# Side-chain swaps in a nanobody against a Hyphomonadaceae rhodanese domain-containing protein

Target, a rhodanese domain-containing protein from Hyphomonadaceae: MGLFDKLFGGSSRPAIPQIDPADANDRVRKKQLILVDVRTESEWESGIPKGAHTVTLGDPRMVDTIYGFMKEDASAPVAVICRSGMRSGRAAKLLAGAGFTDVSNVRGGMMAWTAANLPVKQYRK

Starting nanobody (VHH), numbered sequentially: EVQLVESGGGLVQPGGSLRLSCAASDYTISGLNVGWYRQAPGKGREFVAAILIVGKTNYADSVKGRFTISRDNSKNTVYLQMNSLRAEDTAVYYCAALLLSVDSYDYWGQGTQVTVSS

Co-folded model of the target and the binder:
């Protein structure tokens, strides 16, 4: 049993809502959602969702970094995306554990994003 | 490696106050969920209070209204202000911290004794 469970009682692990890629894209364009790509840097080199921030799931500072993207507003809507949805599901649970209250996982990840022909931009370091 | 050092425990009369400190070294405390646990003789370790990375606080029902957790990032320290102390608050108080990452690491202090006695 990890300390995360001890601090939160362990029994209260709410399911992370899924958001469809087209809906996520629309809300990002309207500045109603912060989107974060949690893949690796090498994966970002092939393109990231237009309007997305980047921080890899493996970064021990991921949660702090995302909090900064949200201008330290833990109630602001944030969605996370990876290649297929598995890594970003893990990222979303870490964010919820840090106290973020409106966290979504992008259904089907970049695979679904590109299949829907949604906008992509070049990653710049 | 994150190290946590508690201080501020001691002997106090019922109704009195103490402030516990948990100073972190080798890591920025604002990047951690930090909490206090306590263990009385013959009992299991129980949750007292926590402050999350985003600043949200949680308390055990038994201490709500009497205890306040806070964080001072400039001193890399989390505090537990304990007011209106009662005999049943007597315990060793442990600071604990969770690094939220893929492998999730937890760190514990050595504990500090709080004794509430006439």
């Amino acid at each position: 049993m990890g300390l995360f469970d001890k601090l939160f009682g362990g029994s209260s692990r709410p399911a992370i809502p899924q958001i469809d890629p087209a809906d996520a894209n629309d809300r990002v364009r309207k500045k109603q959602l912060i989107l974060v790509d949690v893949r690796t840097e090498s994966e970002w080199e092939s393109g990231i969702p237009k309007g997305a921030h980047t921080v890899t799931l493996g970064d021990p500072r991921m949660v702090d970094t995302i909090y900064g993207f949200m201008k330290e507003d833990a109630s602001a809507p944030v969605a996370v995306i990876c290649r297929s949805g598995m890594r970003s599901g893990r990222a979303a649970k870490l964010l919820a554990g840090a106290g973020f209250t409106d966290v979504s996982n992008v259904r089907g990840g970049m695979m679904a994003w590109t299949a829907a022909n949604l906008p992509v931009k070049q990653y710049r370091k | 490696e994150v190290q946590l050092v508690e201080s501020g425990g001691g002997l106090v009369q019922p109704g009195g106050s103490l402030r516990l400190s948990c100073a972190a070294s080798d890591y920025t405390i604002s990047g951690l969920n930090v909490g206090w646990y306590r263990q009385a003789p013959g009992k299991g370790r129980e949750f007292v209070a926590a402050i999350l990375i985003v600043g949200k606080t949680n308390y055990a029902d038994s201490v709500k209204g009497r205890f306040t957790i806070s964080r001072d990032n400039s001193k890399n320290t989390v505090y537990l202000q304990m007011n209106s102390l009662r005999a049943e608050d007597t315990a060793v108080y442990y600071c604990a911290a969770l690094l939220l990452s893929v492998d999730s690491y937890d760190y514990w202090g050595q504990g500090t004794q709080v004794t509430v006695s006439s």

The site combined the target's N-terminal helix (Leu3, Phe4, Leu7, Phe8), other helical residues including Arg61, Asp64, Tyr67, Leu94, Gly97 and Ala98, and neighbouring loops. All structures and binding effects here are predictions; no binder was made or tested. Each design added two nanobody swaps to the best design so far and was compared with it. Swaps were kept only if the design came out ahead.

## Gly31→Pro and Val54→Thr

Gly31→Pro with Val54→Thr was predicted to bind far worse. The binder's Gly31 (CDR1) had grazed target Asp64, while its Val54 (CDR2) had nestled among target Tyr67, Ala74, Ala98, Gly99 and Phe100. No reliable complex emerged. Proline restricts the backbone and may have distorted CDR1, but the swaps were not separated.

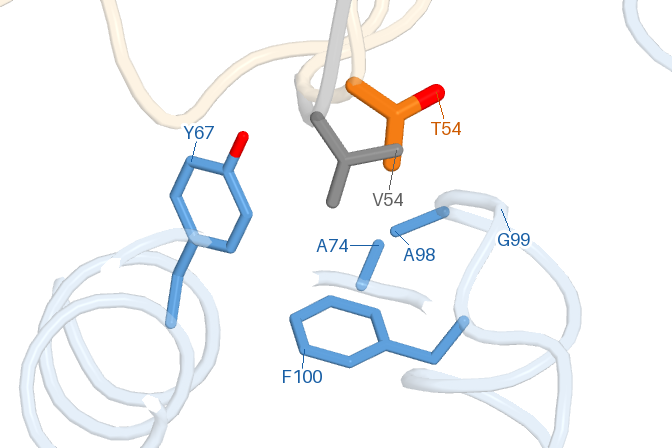
Val54→Thr near target Tyr67, Ala98 and Phe100, with the old side chain gray, the new one orange and target residues blue. Throughout, dashed lines are the polar contacts of just the one model drawn; a bond that most other predictions lack is treated as absent in the text.

## Leu100→Met and Asp106→Ala

Leu100→Met with Asp106→Ala, both in CDR3, left predicted binding about unchanged. Methionine kept the leucine's contacts with target Leu94 and Gly97 but not Phe4 or Ala98, and alanine lost a marginal touch on target Leu3. A similar hydrophobic side chain seemed tolerable at binder position 100. Neither swap was kept.

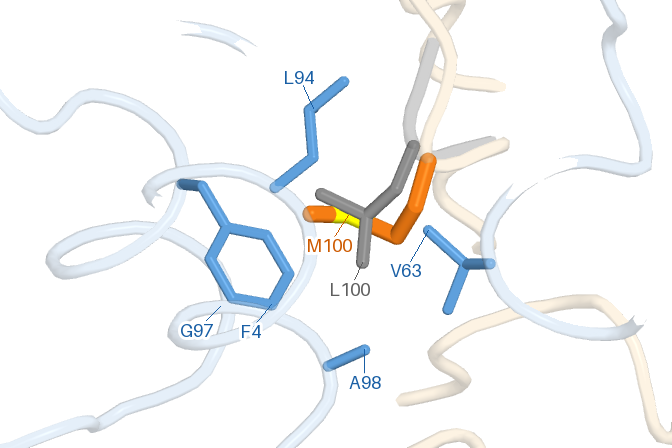
Leu100→Met near target Phe4, Leu94, Gly97 and Ala98.

## Gly31→Ala and Leu52→Pro

Gly31→Ala with Leu52→Pro came out far behind in the prediction. Alanine found no lasting partner, and the CDR2 proline met target Phe8 instead of Ala98. The binder's Val54 stopped packing against target Ala98 and its Leu100 left target Leu94, suggesting a looser hydrophobic fit despite a new backbone hydrogen bond.

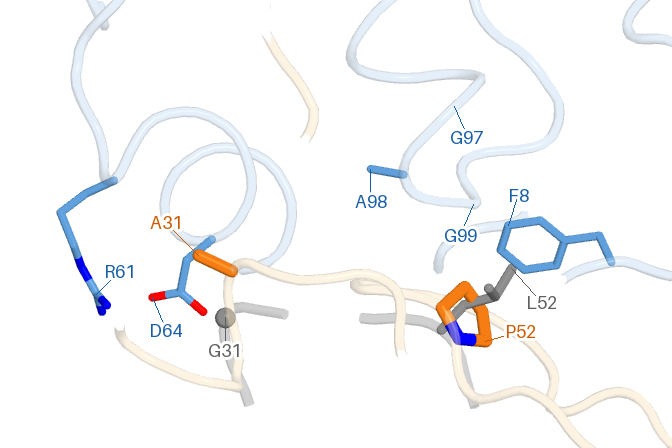
Leu52→Pro and Gly31→Ala near target Phe8, Asp64 and Ala98.

## Tyr27→Val and Asn33→Gly

The CDR1 swaps Tyr27→Val and Asn33→Gly were expected to reduce affinity sharply. The tyrosine had rested against target Arg61, and the asparagine had hydrogen-bonded to the backbone of target Gly97. Glycine has no side chain to make that bond, and the variant could not be placed with certainty.

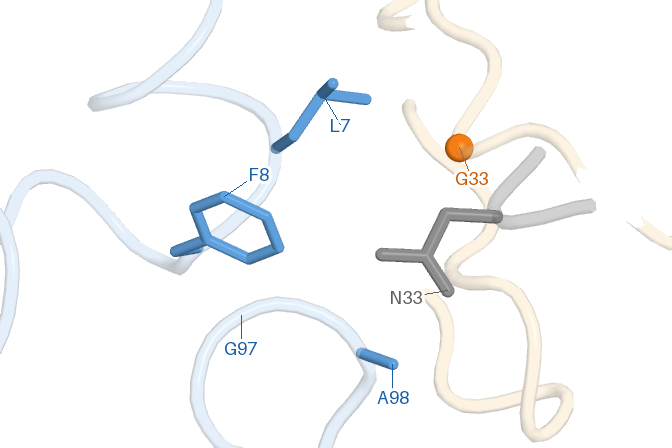
Asn33→Gly near target Leu7, Gly97 and Ala98.

## Ala50→Asn and Leu98→Gly

Ala50→Asn with Leu98→Gly was predicted to impair binding severely, leaving no dependable binding mode. The binder's Ala50 (CDR2) had lacked a stable contact, whereas its Leu98 (CDR3) had covered target Phe4. Removing that cover or adding a polar amide nearby could each have hurt.

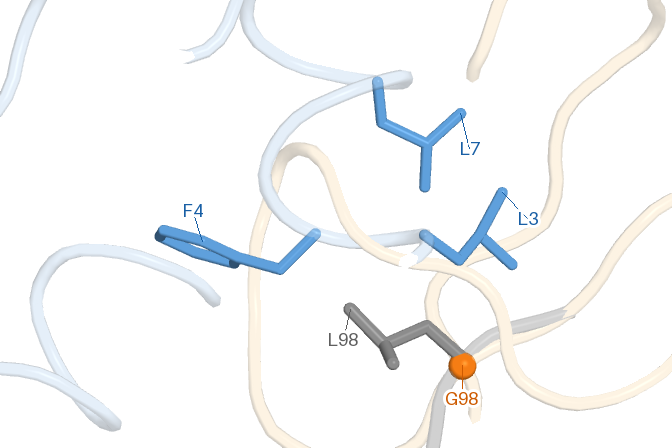
Leu98→Gly near target Leu3, Phe4 and Leu7, with the variant laid onto the earlier design's pose.

## Asn33→Phe and Leu52→Thr

With Asn33→Phe and Leu52→Thr, the nanobody was predicted to bind much more weakly. Its placement became uncertain. Phenylalanine cannot supply the side-chain hydrogen bond to target Gly97, and threonine offers less nonpolar surface than the leucine that had lain against target Ala98.

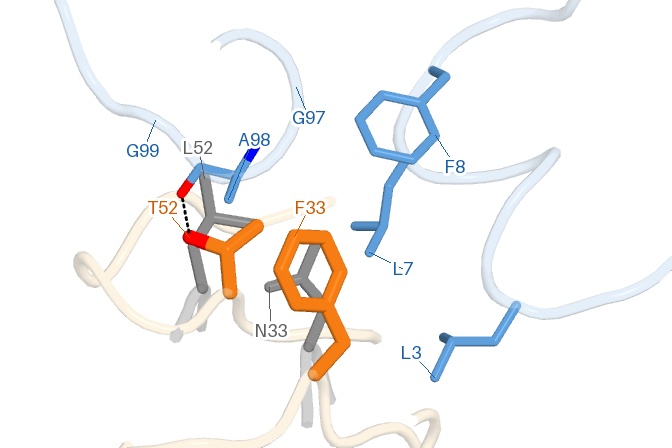
Asn33→Phe and Leu52→Thr near target Phe8, Gly97 and Ala98.

## Gly31→Ile and Leu32→Phe

Gly31→Ile with Leu32→Phe was predicted to bind better. Where glycine had only brushed target Asp64, isoleucine lay against both Arg61 and Asp64, plausibly using the nonpolar stems of these charged residues. The binder's Tyr27 left target Arg61. Binder residue 32 made no lasting contact before or after, though it may have shaped CDR1. Both swaps were carried forward.

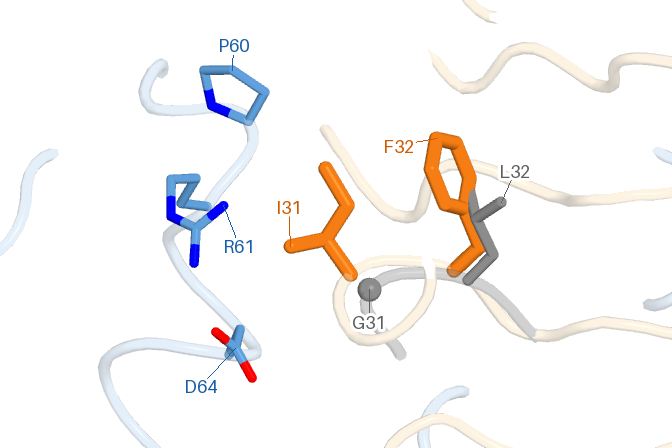
Gly31→Ile and Leu32→Phe near target Pro60, Arg61 and Asp64.

## Gly55→Arg and Ala96→Gln

Gly55→Arg with Ala96→Gln was expected to enhance affinity. The longer glutamine in CDR3 reached target Phe4, which alanine had only skimmed; the CDR2 arginine had no stable partner. The binder's Ser30 gained a hydrogen bond to target Asp64, and its Leu52 and Lys56 met target Phe4 and Phe8, respectively. Fuller coverage of the N-terminal helix may explain the gain. Both swaps were kept.

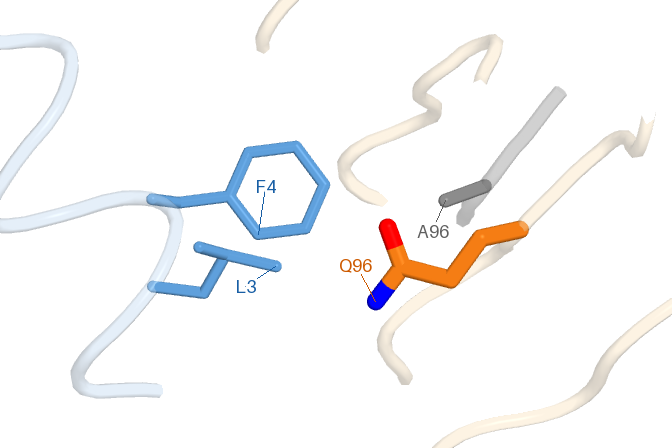
Ala96→Gln near target Leu3 and Phe4.

## Asn33→Tyr and Leu98→Met

For Asn33→Tyr with Leu98→Met, the prediction was far weaker binding. Both original residues had touched target Phe4, and the asparagine had also bonded to target Gly97. No convincing complex formed in the model, perhaps because tyrosine was too bulky to replace the small amide.

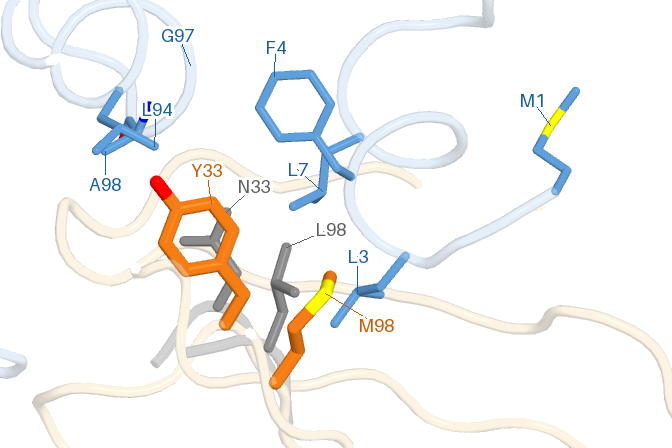
Asn33→Tyr and Leu98→Met near target Phe4, Leu7 and Gly97.

## Thr57→Trp and Gln96→Leu

Thr57→Trp with Gln96→Leu fell far behind in the prediction. The CDR2 tryptophan lost threonine's light touch on target Phe8, and leucine traded glutamine's contact with target Phe4 for a glancing one with Leu7. The binder's Leu52 and Ile53 also stopped packing against target Ala98. Extra hydrophobicity apparently could not substitute for fit.

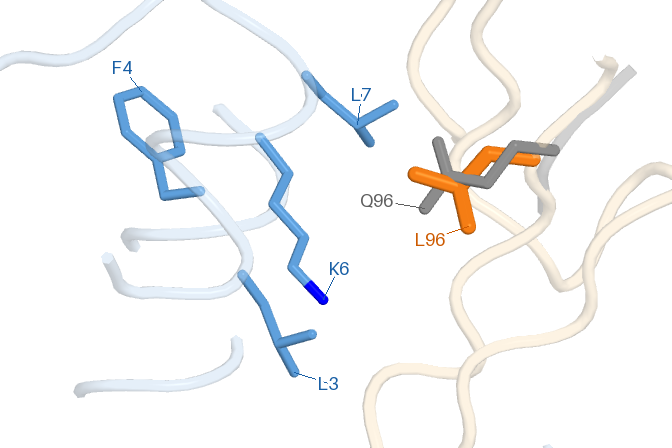
Gln96→Leu near target Leu3, Phe4 and Leu7.

## Ile31→Ser and Gln96→Ala

Ile31→Ser with Gln96→Ala was expected to reduce affinity greatly. Serine only grazed target Arg61 and Asp64, and alanine scarcely reached target Phe4. The binder's Asn58 lost its hydrogen bond to the backbone of target Leu7. New peripheral contacts did not compensate, suggesting that one or both longer side chains mattered.

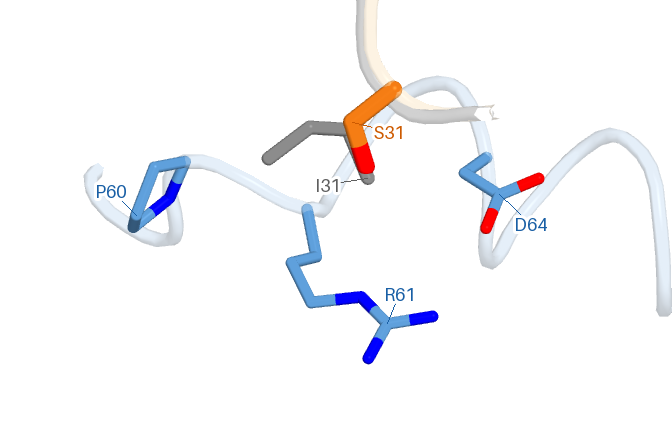
Ile31→Ser near target Pro60, Arg61 and Asp64.

## Leu52→Ile and Thr57→Ser

Leu52→Ile with Thr57→Ser was predicted to bind far worse. The leucine had bridged target Phe4, Phe8 and Ala98, while the threonine had brushed Phe8. Although both swaps were conservative, no trustworthy pose remained. Isoleucine branches closer to the backbone and may have fitted this space poorly.

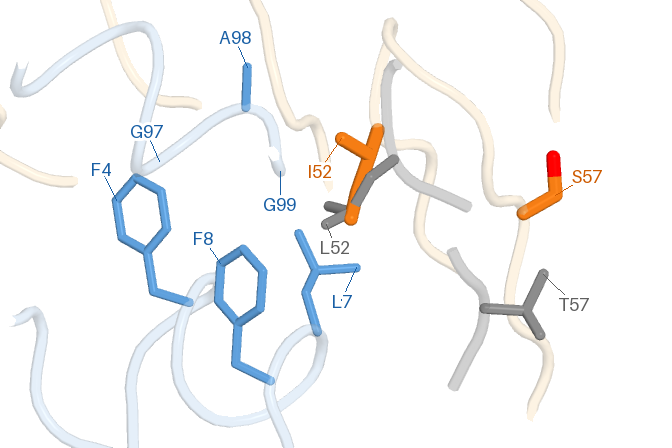
Leu52→Ile and Thr57→Ser near target Phe4, Phe8 and Ala98.

## Val54→Thr and Ser101→Thr

Val54→Thr with Ser101→Thr came out ahead in the prediction. The binder's Thr54 filled the same niche as valine, with a hydrogen bond to the backbone of target Ala98 and a backbone hydrogen bond to target Tyr67. Its Thr101 (CDR3) settled against target Pro60, which serine had only skimmed, and its Arg55 gained a salt bridge with target Glu72. Both swaps were retained. In hindsight, Pro31 was the likelier liability in the first design, although the backgrounds differed.

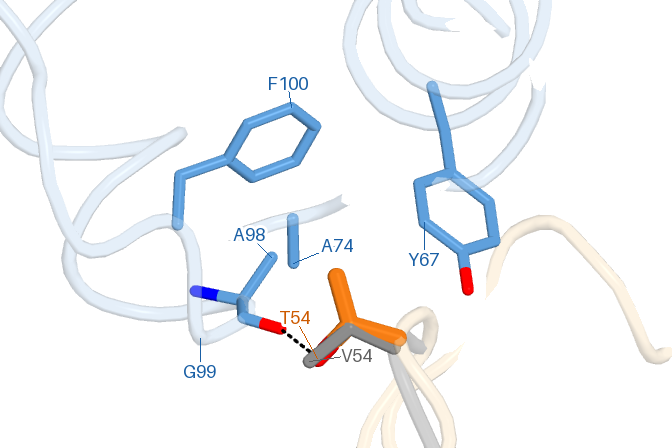
Val54→Thr near target Tyr67, Ala74, Ala98 and Phe100.

## Leu52→Arg and Leu100→Gly

Leu52→Arg with Leu100→Gly was predicted to impair binding heavily, and the docking became unreliable. The first leucine had touched target Phe8 and Ala98, the second target Val63, Leu94 and Ala98. A charge and a missing side chain were both probably ill suited to this nonpolar surface.

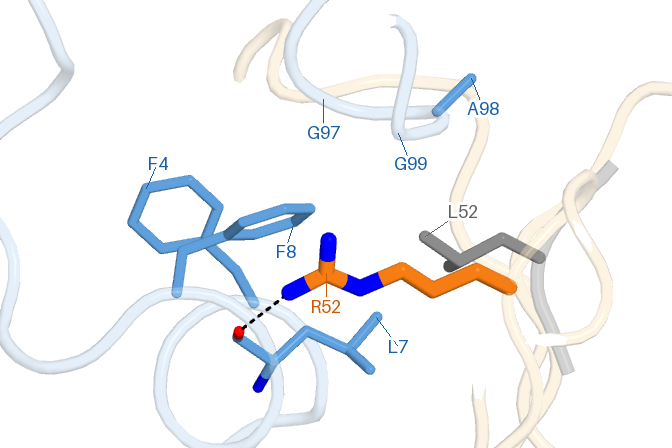
Leu52→Arg near target Phe4, Phe8 and Ala98.

## Tyr27→Ile and Asn33→Ile

After Tyr27→Ile and Asn33→Ile, binding was predicted to be much weaker. The binder's Ile27 lost tyrosine's contact with target Pro60, and its Ile33 met target Leu7 instead of Phe4 and Gly97. The nanobody shifted, with its framework Tyr37 engaging target Gly2 and Leu3. The asparagine's hydrogen bond may have helped fix the original position.

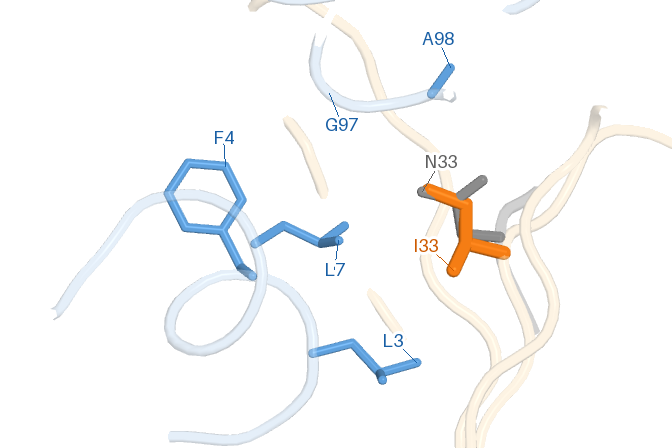
Asn33→Ile near target Phe4, Leu7 and Gly97.

## Gly35→Lys and Thr54→Val

Gly35→Lys with Thr54→Val was predicted to bind worse. The CDR1 lysine grazed target Lys6, bringing like charges together, where glycine had grazed Phe4. Valine kept the packing but lost the hydrogen bond to target Tyr67. The nanobody moved, and its Asn33 and Ala50 left target Phe4. Either swap could have contributed.

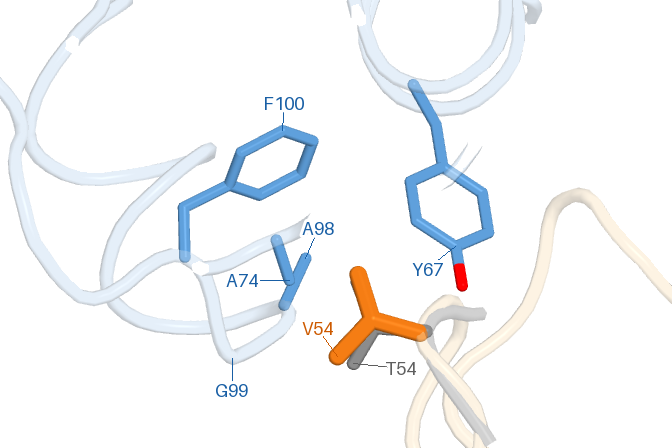
Thr54→Val near target Tyr67, Ala98 and Phe100.

## Thr28→Asp and Leu52→Tyr

Thr28→Asp with Leu52→Tyr came out far behind in the prediction. The CDR1 aspartate formed a new salt bridge with target Arg61, and tyrosine added target Gly99 to leucine's contacts. However, the binder's Tyr27, Ser30 and Arg55 lost their links to target Pro60, Asp64 and Glu72, respectively. The larger ring may have unseated the surrounding loops.

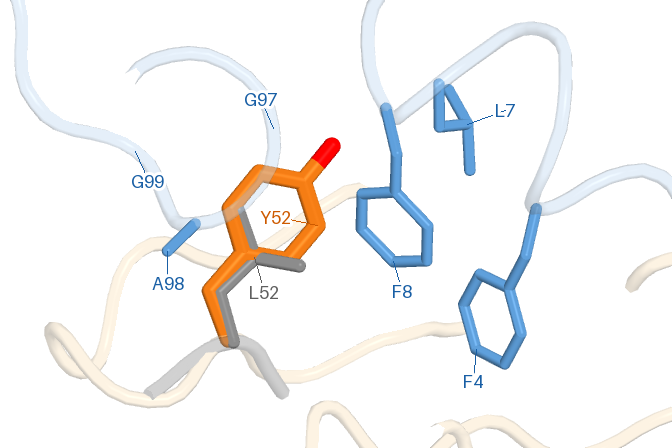
Leu52→Tyr near target Phe8, Ala98 and Gly99.

## The resulting nanobody

The overall best design carried Gly31→Ile, Leu32→Phe, Val54→Thr, Gly55→Arg, Ala96→Gln and Ser101→Thr. It was predicted to bind far better than the starting nanobody, with a confidently modelled interface.

Final sequence: EVQLVESGGGLVQPGGSLRLSCAASDYTISIFNVGWYRQAPGKGREFVAAILITRKTNYADSVKGRFTISRDNSKNTVYLQMNSLRAEDTAVYYCQALLLTVDSYDYWGQGTQVTVSS

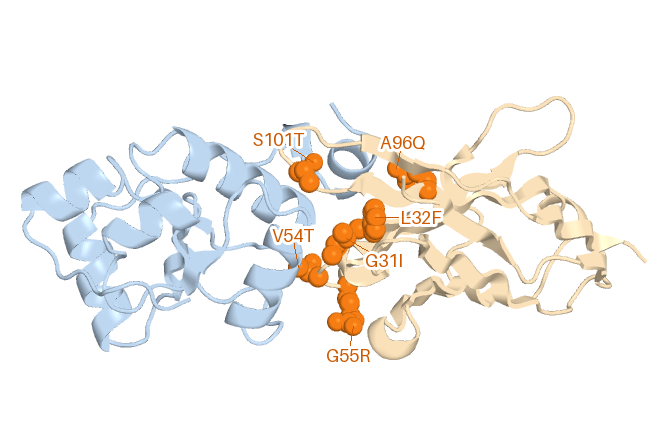
The whole final complex, with the target pale blue, the binder pale orange and side chains that differ from the start as orange spheres.

## What the target wants from a binder

The predictions favored close-fitting cover for target Phe4, Phe8, Leu94 and Ala98, supplied by the binder's Leu52, Gln96, Leu98 and Leu100, with methionine apparently tolerated at 100. They also favored a bulky aliphatic residue at binder position 31, against target Arg61 and Asp64, and threonine at 101, against target Pro60.

The favored polar anchors were the binder's Asn33 and Thr54, bonded to the backbone of target Gly97 and Ala98. Its Ser30 and Arg55 paired with target Asp64 and Glu72.

The predictions argued against replacing the binder's Asn33 or Leu52, since every design that did so fell far behind. They also disfavored designs with proline at binder position 31, lysine at 35, glycine at 98 or 100, or alanine or leucine in place of Gln96. Because swaps always came in pairs, these preferences remained inferences.